The target is chloroplastic FAD synthetase 1 (RIBF1) from Arabidopsis thaliana: AEGLSPVAGGIVALGKFDALHIGHRELAIQAARIGTPYLLSFVGLAEVLGWKPRAPIVAKCDRKRVLSSWASYCGNIAPVEFEIEFASVRHLNPQQFVEKLSRELRVCGVVAGENYRFGYRASGDASELVRLCKDFGISAYIINSVMDKNQVSVNTEEEDSKSKERGQVSSTRVRHALAAGDVRYVTELLGRPHRVISRTRTQDLTSKRGRISLQTSSLLNLPPGNGVYKACSLIVGDKHPISCKVIVDTSNLYIETEEERFHNSDESQEFQLLGIEFG

The starting design is an 81-residue minibinder: SPELEDLVQEYMELAEELRKLAKETGDELLKQAAEKISEAIDLLTRAYEIDGGDWELLDLVFEAMQLLDEAKRLIEQAVKT

In silico complex, binder last:
Amino acid sequence: AEGLSPVAGGIVALGKFDALHIGHRELAIQAARIGTPYLLSFVGLAEVLGWKPRAPIVAKCDRKRVLSSWASYCGNIAPVEFEIEFASVRHLNPQQFVEKLSRELRVCGVVAGENYRFGYRASGDASELVRLCKDFGISAYIINSVMDKNQVSVNTEEEDSKSKERGQVSSTRVRHALAAGDVRYVTELLGRPHRVISRTRTQDLTSKRGRISLQTSSLLNLPPGNGVYKACSLIVGDKHPISCKVIVDTSNLYIETEEERFHNSDESQEFQLLGIEFG
Amino acid sequence: SPELEDLVQEYMELAEELRKLAKETGDELLKQAAEKISEAIDLLTRAYEIDGGDWELLDLVFEAMQLLDEAKRLIEQAVKT
Repeated sequence: AEGLSPVAGGIVALGKFDALHIGHRELAIQAARIGTPYLLSFVGLAEVLGWKPRAPIVAKCDRKRVLSSWASYCGNIAPVEFEIEFASVRHLNPQQFVEKLSRELRVCGVVAGENYRFGYRASGDASELVRLCKDFGISAYIINSVMDKNQVSVNTEEEDSKSKERGQVSSTRVRHALAAGDVRYVTELLGRPHRVISRTRTQDLTSKRGRISLQTSSLLNLPPGNGVYKACSLIVGDKHPISCKVIVDTSNLYIETEEERFHNSDESQEFQLLGIEFG
Repeated sequence: SPELEDLVQEYMELAEELRKLAKETGDELLKQAAEKISEAIDLLTRAYEIDGGDWELLDLVFEAMQLLDEAKRLIEQAVKT
């Protein structure tokens, strides 16, 4: 069984899965209709560029929870994320990449969006992917972009520029919606409430006044913009969510609940993960 | 990311300053440098907005960096004259 990869025989979704938004979910759904669904993610791009990584939309430690929540859409099989170091593939041309998928990773098929680009100098497009996959004996399925139903089309007579920009779900739209504090719109784009993860000192969780104060530097992923968010949930460990109000400012995040105490059963640890859902 | 957005803002400010200086001095090299920086910003903005793969982002960033290197050379040449 040498050469058998963790994704052998599977259907891999190709793309940039930073937000895990409903467009990404659609790729996973389509993969699951064909076979065992995987997301193929590249890591290490920031190191290749010599840059600090962007704040992620989804905290790395929270990605498995999000993917598990897709099981109900995927025939009760949660898609699994498989990571490849980008440095190991960055120089491959489109044919070499598809050869790697077929011969090294042994995938049975791929699913990609209609705007997908791949291979050295981004020289491969969706049509090239389909052609190359056929040459290497793996199935390829191109999926239309998922449209954002929050667009309002009233009396539009001009199709060209408006139709191109008004409906497509994207990570950029998620980031802009978060910055604007529009957490309801973020929920629509993601298909779930946005969850921010904080690595919080246990001593900060012992406040008796029903208010927790966190520094934004303790957050593991992108919070919404400055503002007051009244319909939030606080998640501490495996306990039931606690209704709360969250105040976000530039340096701090304040969590106010009607519950006076937060008894975390593991008070011996110096740090704990705290989840904050907006909406 | 905050780091990419900070970089873009810094280059936007530089391009504006170069345009002002080019207008004041009539220096064509500074004008060309500002144009190269503006083109690089466009590429970085596209990279920031694309929901595509890592190769596409890398290619756009690489091209932007080449333009910034060209702008740097133009500025250095303008300073010598």

The site combines a hydrophobic pocket with a largely basic rim. The binder's third helix sets Trp55 among target Phe42, Phe86, Val89, Phe97 and Phe118, while neighbouring Asp54 forms a salt bridge with target Lys16. Further along that helix, Leu57, Leu58 and Val61 cover a patch that includes target Leu45, Leu49 and Trp51. The first helix also leans on Trp51, and the end of the second reaches target Thr172. Nothing here is measured: the structures and all effects on binding are a model's predictions.

The first mutant has arginine in place of Glu5, a residue of the binder's first helix with no steady target contact. It ranks slightly better and becomes the best design so far. Arg5 makes no lasting contact either, but a backbone hydrogen bond appears between binder Pro2 and target Lys52, so the effect may be indirect.

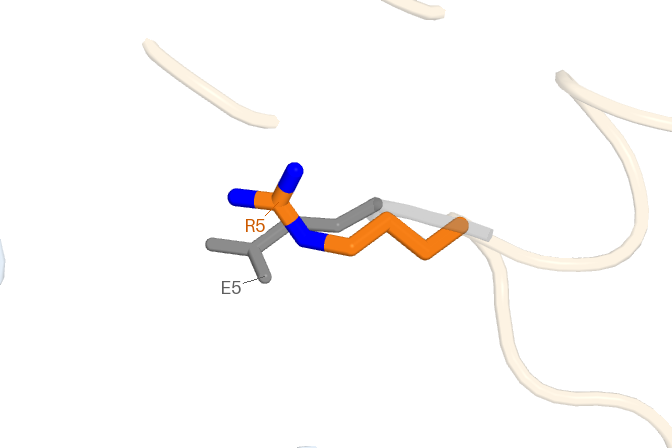
Arginine in place of binder Glu5, with the old side chain gray and the new one orange; target residues, blue in close-ups, are here too distant to be drawn. In every panel, a dashed line is a polar contact in that particular model; the text follows the consensus of the predictions, so the two can differ.

Next comes glutamate in place of Gln66, which lies on the third helix and does not engage the target. The substitution is predicted to be harmless, but brings no gain and is not kept. Glu66 likewise stays out of the interface, which probably explains why the added charge matters little.

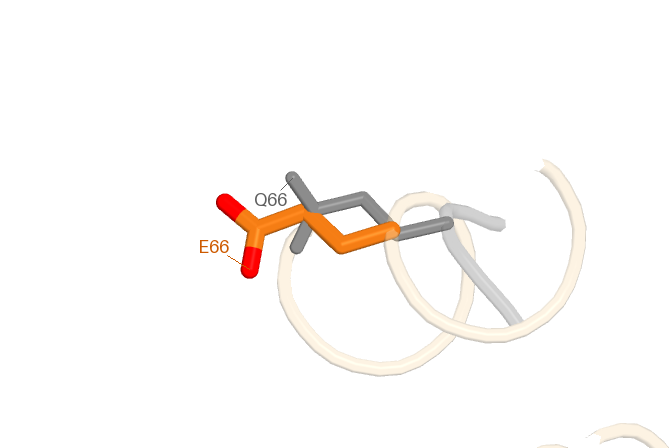
Glutamate in place of binder Gln66, with no target residue near enough to show.

Tryptophan in place of Arg5 puts a large aromatic ring at a binder position that has no target partner. This mutant ranks slightly worse, so arginine stays. Trp5 finds no partner either, and the contacts do not explain the difference.

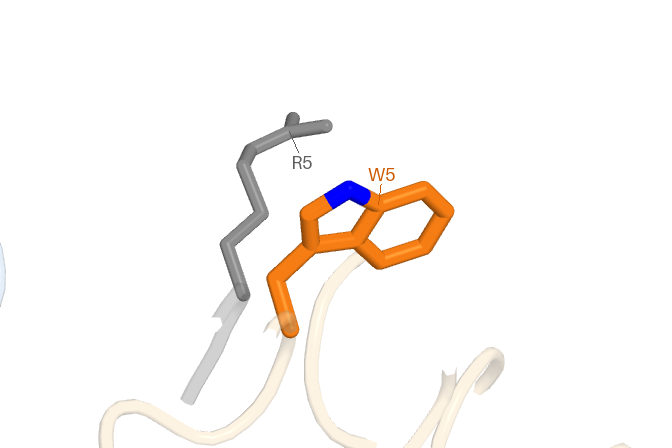
Tryptophan in place of binder Arg5, with no target residue within drawing range.

Glutamate in place of Phe62 replaces a third-helix ring that rests against target Arg121. The modelled interface improves slightly, and the substitution is carried forward. Glu62 forms a salt bridge with target Arg90, while binder Leu7 loses contact with target Trp51. An acid suits these basic surroundings, although the gain could equally come from removing the ring.

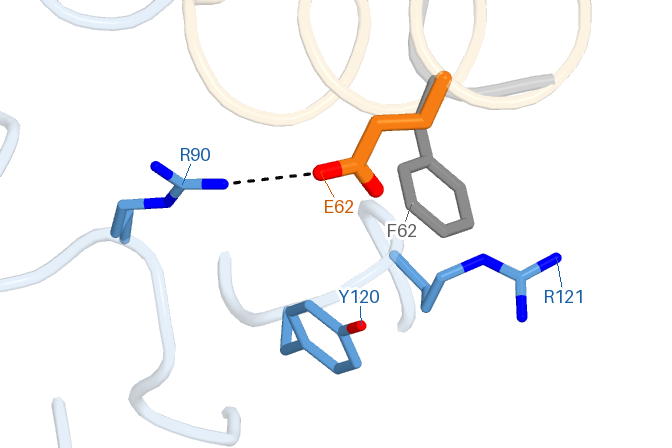
Glutamate in place of binder Phe62, with target Arg90, Tyr120 and Arg121.

A double mutant carries phenylalanine in place of both Leu4, which touches target Trp51 from the first helix, and Glu62, the partner of target Arg90. It ranks worse and is dropped. Phe4 still meets Trp51, Phe62 trades the salt bridge for contact with target Arg121, and binder Glu49 loses a hydrogen bond to target His176. Restoring Phe62 probably accounts for some of the decline, but the share due to Phe4 is not isolated.

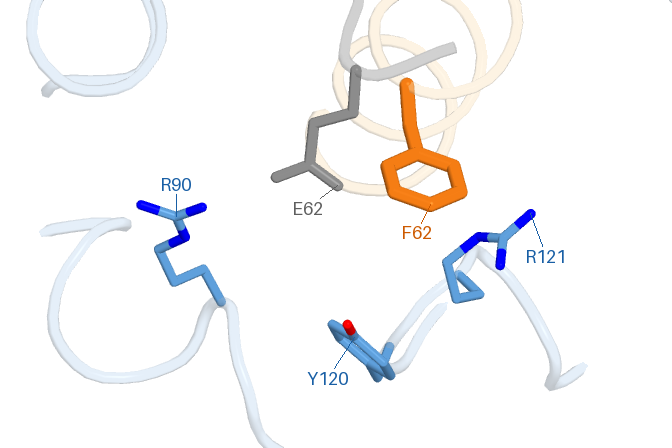
Phenylalanine in place of binder Glu62, with target Arg90, Tyr120 and Arg121.

Leucine in place of Glu62 removes the charge that pairs with target Arg90. The ranking is essentially unchanged, and Glu62 is retained. Leu62 only grazes target Tyr120 and Arg121. Elsewhere, binder Asp54 packs against target Lys16, and the bond from binder Glu49 to target His176 is again lost. The salt bridge at position 62 thus appears dispensable.

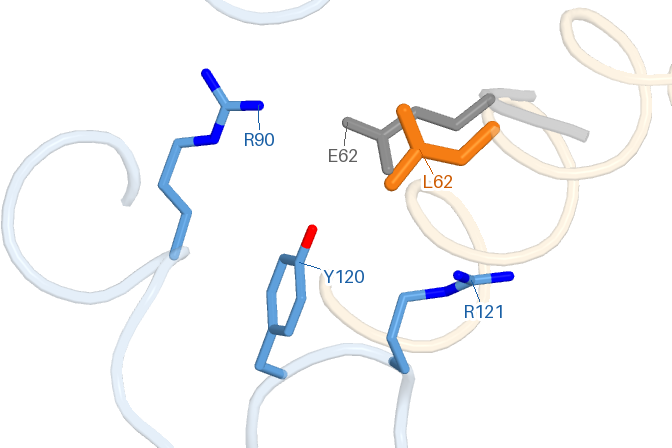
Leucine in place of binder Glu62, shown with target Arg90, Tyr120 and Arg121.

With methionine in place of Glu62, a flexible, neutral side chain replaces the same partner of target Arg90. This is also predicted to be harmless, leaving the best design so far as it is. Met62 holds no steady contact at all, which suggests that glutamate's advantage over phenylalanine owes more to losing the ring than to gaining a charge.

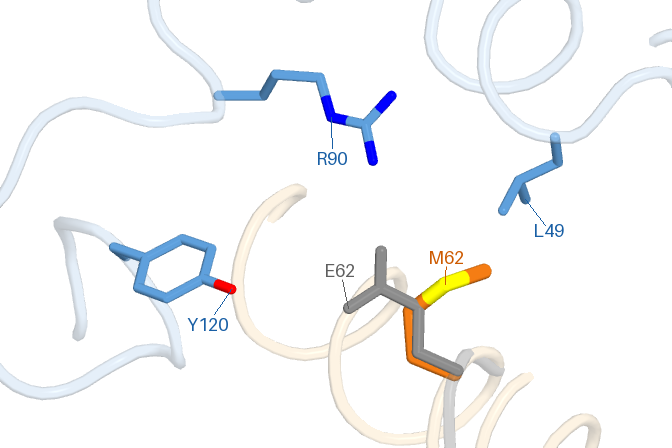
Methionine in place of binder Glu62, with target Leu49, Arg90 and Tyr120.

Another mutant has tryptophan in place of both Val61, which lies against target Leu49 and Trp51, and Glu62, paired with target Arg90. The modelled interface deteriorates, and neither substitution is kept. Trp61 touches the same residues as valine, and Trp62 has no stable partner. Binder Leu4 and Leu44 lose contact with target Trp51, and binder Glu49 loses its bond to target His176. Crowding around Trp51 is a plausible cause, though either new ring could contribute.

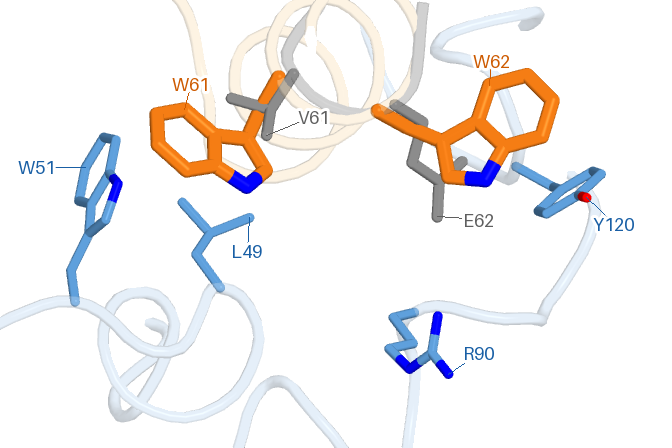
Tryptophans in place of binder Val61 and Glu62, with target Leu49, Trp51, Arg90 and Tyr120.

Phenylalanine in place of Leu58 enlarges a third-helix side chain seated against target Phe86 and Arg90. The result ranks slightly worse, and leucine remains. The ring keeps both contacts and adds target Val48, Leu49 and Tyr120. Meanwhile, binder Glu62 exchanges its salt bridge for a hydrogen bond to Tyr120, and binder Glu3 stops packing against target Lys52. The ring may fit only by disturbing its neighbours, so touching more residues need not help.

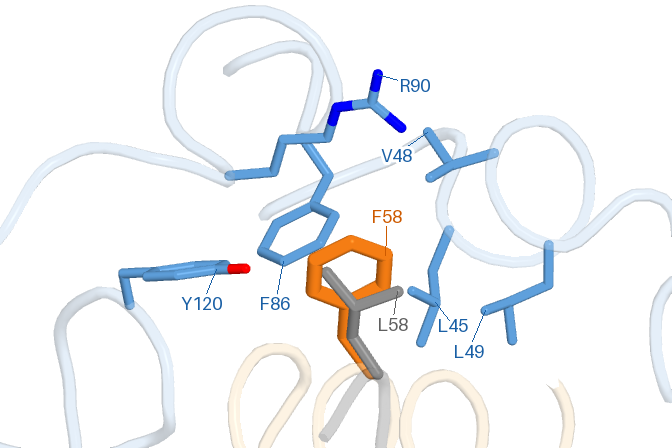
Phenylalanine in place of binder Leu58, with target Val48, Leu49, Phe86, Arg90 and Tyr120.

Two loop substitutions come together, lysine in place of Ser1 and threonine in place of Gly53. The binder's serine touches target Trp51, and its glycine, just before the third helix, only brushes target Lys16. The pair is predicted to be helpful, and both enter the best design so far. Lys1 lies along target Gly50, Trp51 and Lys52, while Thr53 meets target Tyr116 and hydrogen-bonds to the backbone of target Arg117. These additions seem to outweigh the lost contacts of binder Leu44 with target Trp51 and binder Asp54 with target Phe42, but neither substitution can be credited alone.

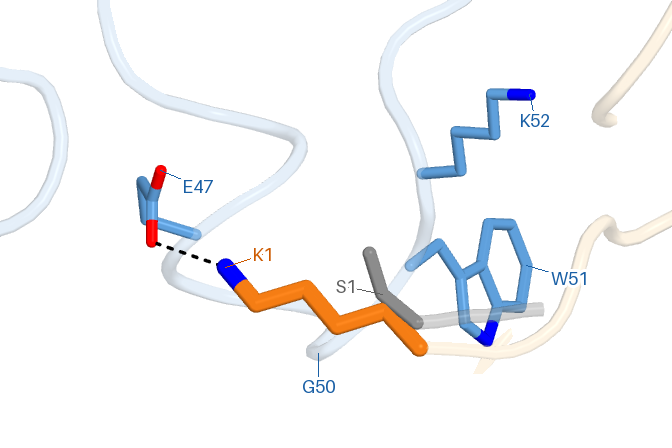
Lysine in place of binder Ser1, with target Glu47, Gly50, Trp51 and Lys52.

Serine in place of Glu3 is then combined with alanine in place of Val61. The glutamate, in the binder's N-terminal loop, forms a salt bridge with target Lys52, and the valine contacts target Leu49 and Trp51. The mutant ranks about level and is not adopted. Ser3 still touches Lys52 without the charge pairing, and Ala61 reaches only Trp51. Binder Leu44 and Asp54 regain their lost contacts, while binder Asp51 loses a hydrogen bond to target Thr172 and binder Trp55 loses one to target Arg90. Gains and losses may roughly cancel.

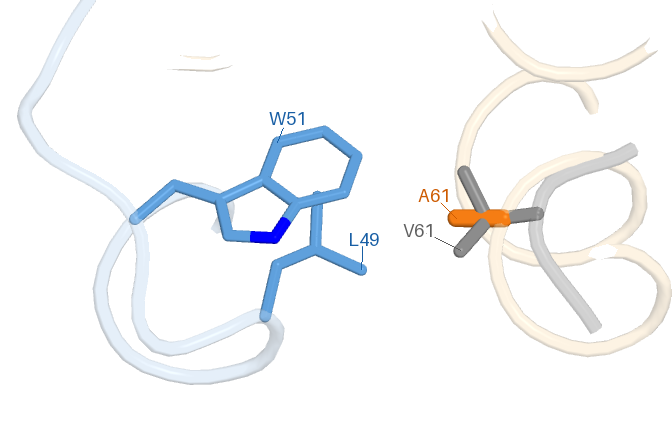
Alanine in place of binder Val61, with target Leu49 and Trp51.

Serine in place of Glu3, the partner of target Lys52, is also tried with isoleucine in place of Leu57, which rests on target Leu45 and Leu49. Here the modelled interface improves, and both substitutions are carried forward. Ser3 scarcely reaches Lys52, and Ile57 sits against target Lys16 and Leu45. Binder Leu44 returns to target Trp51, although binder Asp51 loses hydrogen bonds to target Ser170 and Thr172. Isoleucine branches closer to the backbone and may fit this spot better, but neither substitution is tested alone.

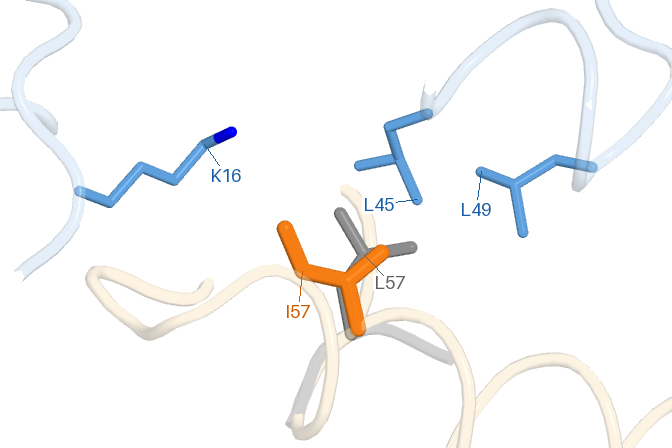
Isoleucine in place of binder Leu57, with target Lys16, Leu45 and Leu49.

Arginine in place of Lys1 preserves the charge of the binder's first residue, which at this stage touches target Trp51. The ranking hardly moves, so lysine stays. Arg1 lies against target Lys52 instead, and binder Asp51 recovers its hydrogen bonds to target Ser170 and Thr172. Those bonds apparently count for little in the prediction.

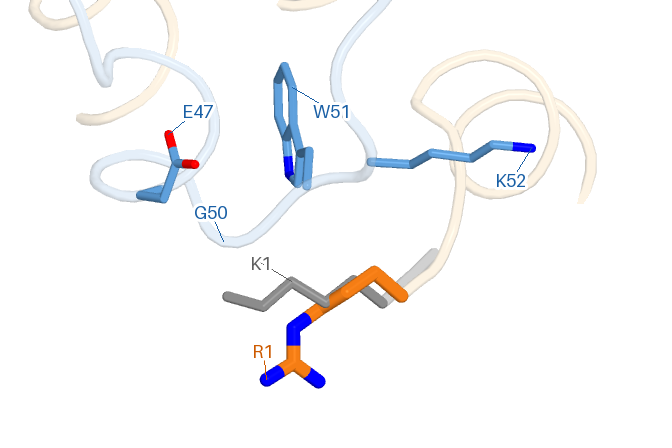
Arginine in place of binder Lys1, with target Glu47, Gly50, Trp51 and Lys52.

Isoleucine in place of Leu58 changes the shape, but not the size, of the binder side chain against target Phe86 and Arg90. It is predicted to be harmful and is discarded. Ile58 keeps both partners and adds target Leu49, and binder Asp51 gains contacts with target Ser171. However, binder Lys1 parts from target Trp51, and binder Glu56 from target Ala122. As with phenylalanine, departing from leucine's shape may alter how the helix sits.

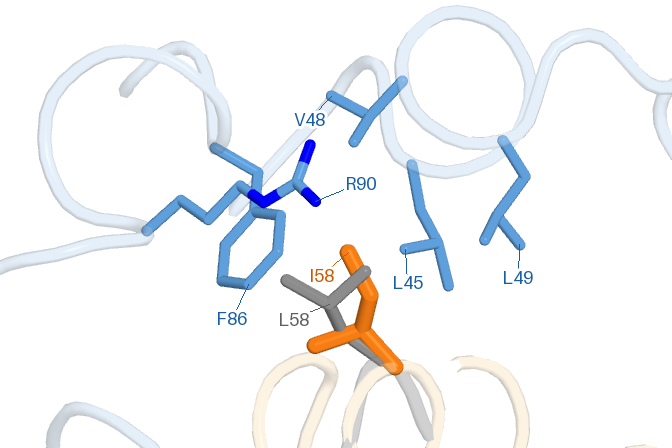
Isoleucine in place of binder Leu58, with target Leu45, Val48, Leu49, Phe86 and Arg90.

The best design overall carries Lys1, Ser3, Arg5, Thr53, Ile57 and Glu62. It ranks far better than the starting design, and its interface is predicted with confidence. Its sequence is: KPSLRDLVQEYMELAEELRKLAKETGDELLKQAAEKISEAIDLLTRAYEIDGTDWEILDLVEEAMQLLDEAKRLIEQAVKT

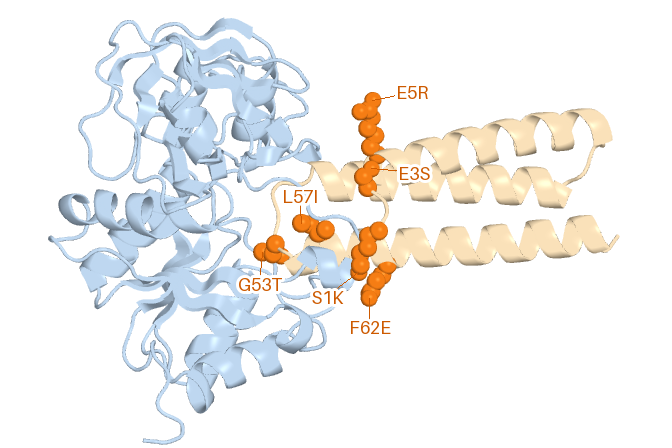
The final complex, with the target pale blue, the binder pale orange and the side chains that differ from the start as orange spheres.

The predictions favor a binder with a closely fitted hydrophobic helix face and polar groups at its edges. Binder Trp55 fills the aromatic pocket and hydrogen-bonds to the backbone of target Val89 and Arg90, binder Asp54 pairs with target Lys16, and binder Tyr48 and Glu49 hold target Arg54, Thr172 and His176. These positions are never varied, so their importance is inferred from structure alone. Position 58 prefers leucine to phenylalanine or isoleucine. Threonine at 53 is favored together with Lys1, and isoleucine at 57 together with Ser3.

Around target Trp51, the favored arrangement is a cluster of aliphatic side chains, from binder Leu4, Leu7, Leu44 and Val61. Position 62 accepts glutamate, leucine or methionine about equally. The main thing to avoid is added aromatic bulk: every mutant that introduces a ring, singly at 5 or 58 or in pairs at 4 and 62 or 61 and 62, ranks at least slightly worse, even when the new side chain touches more of the target.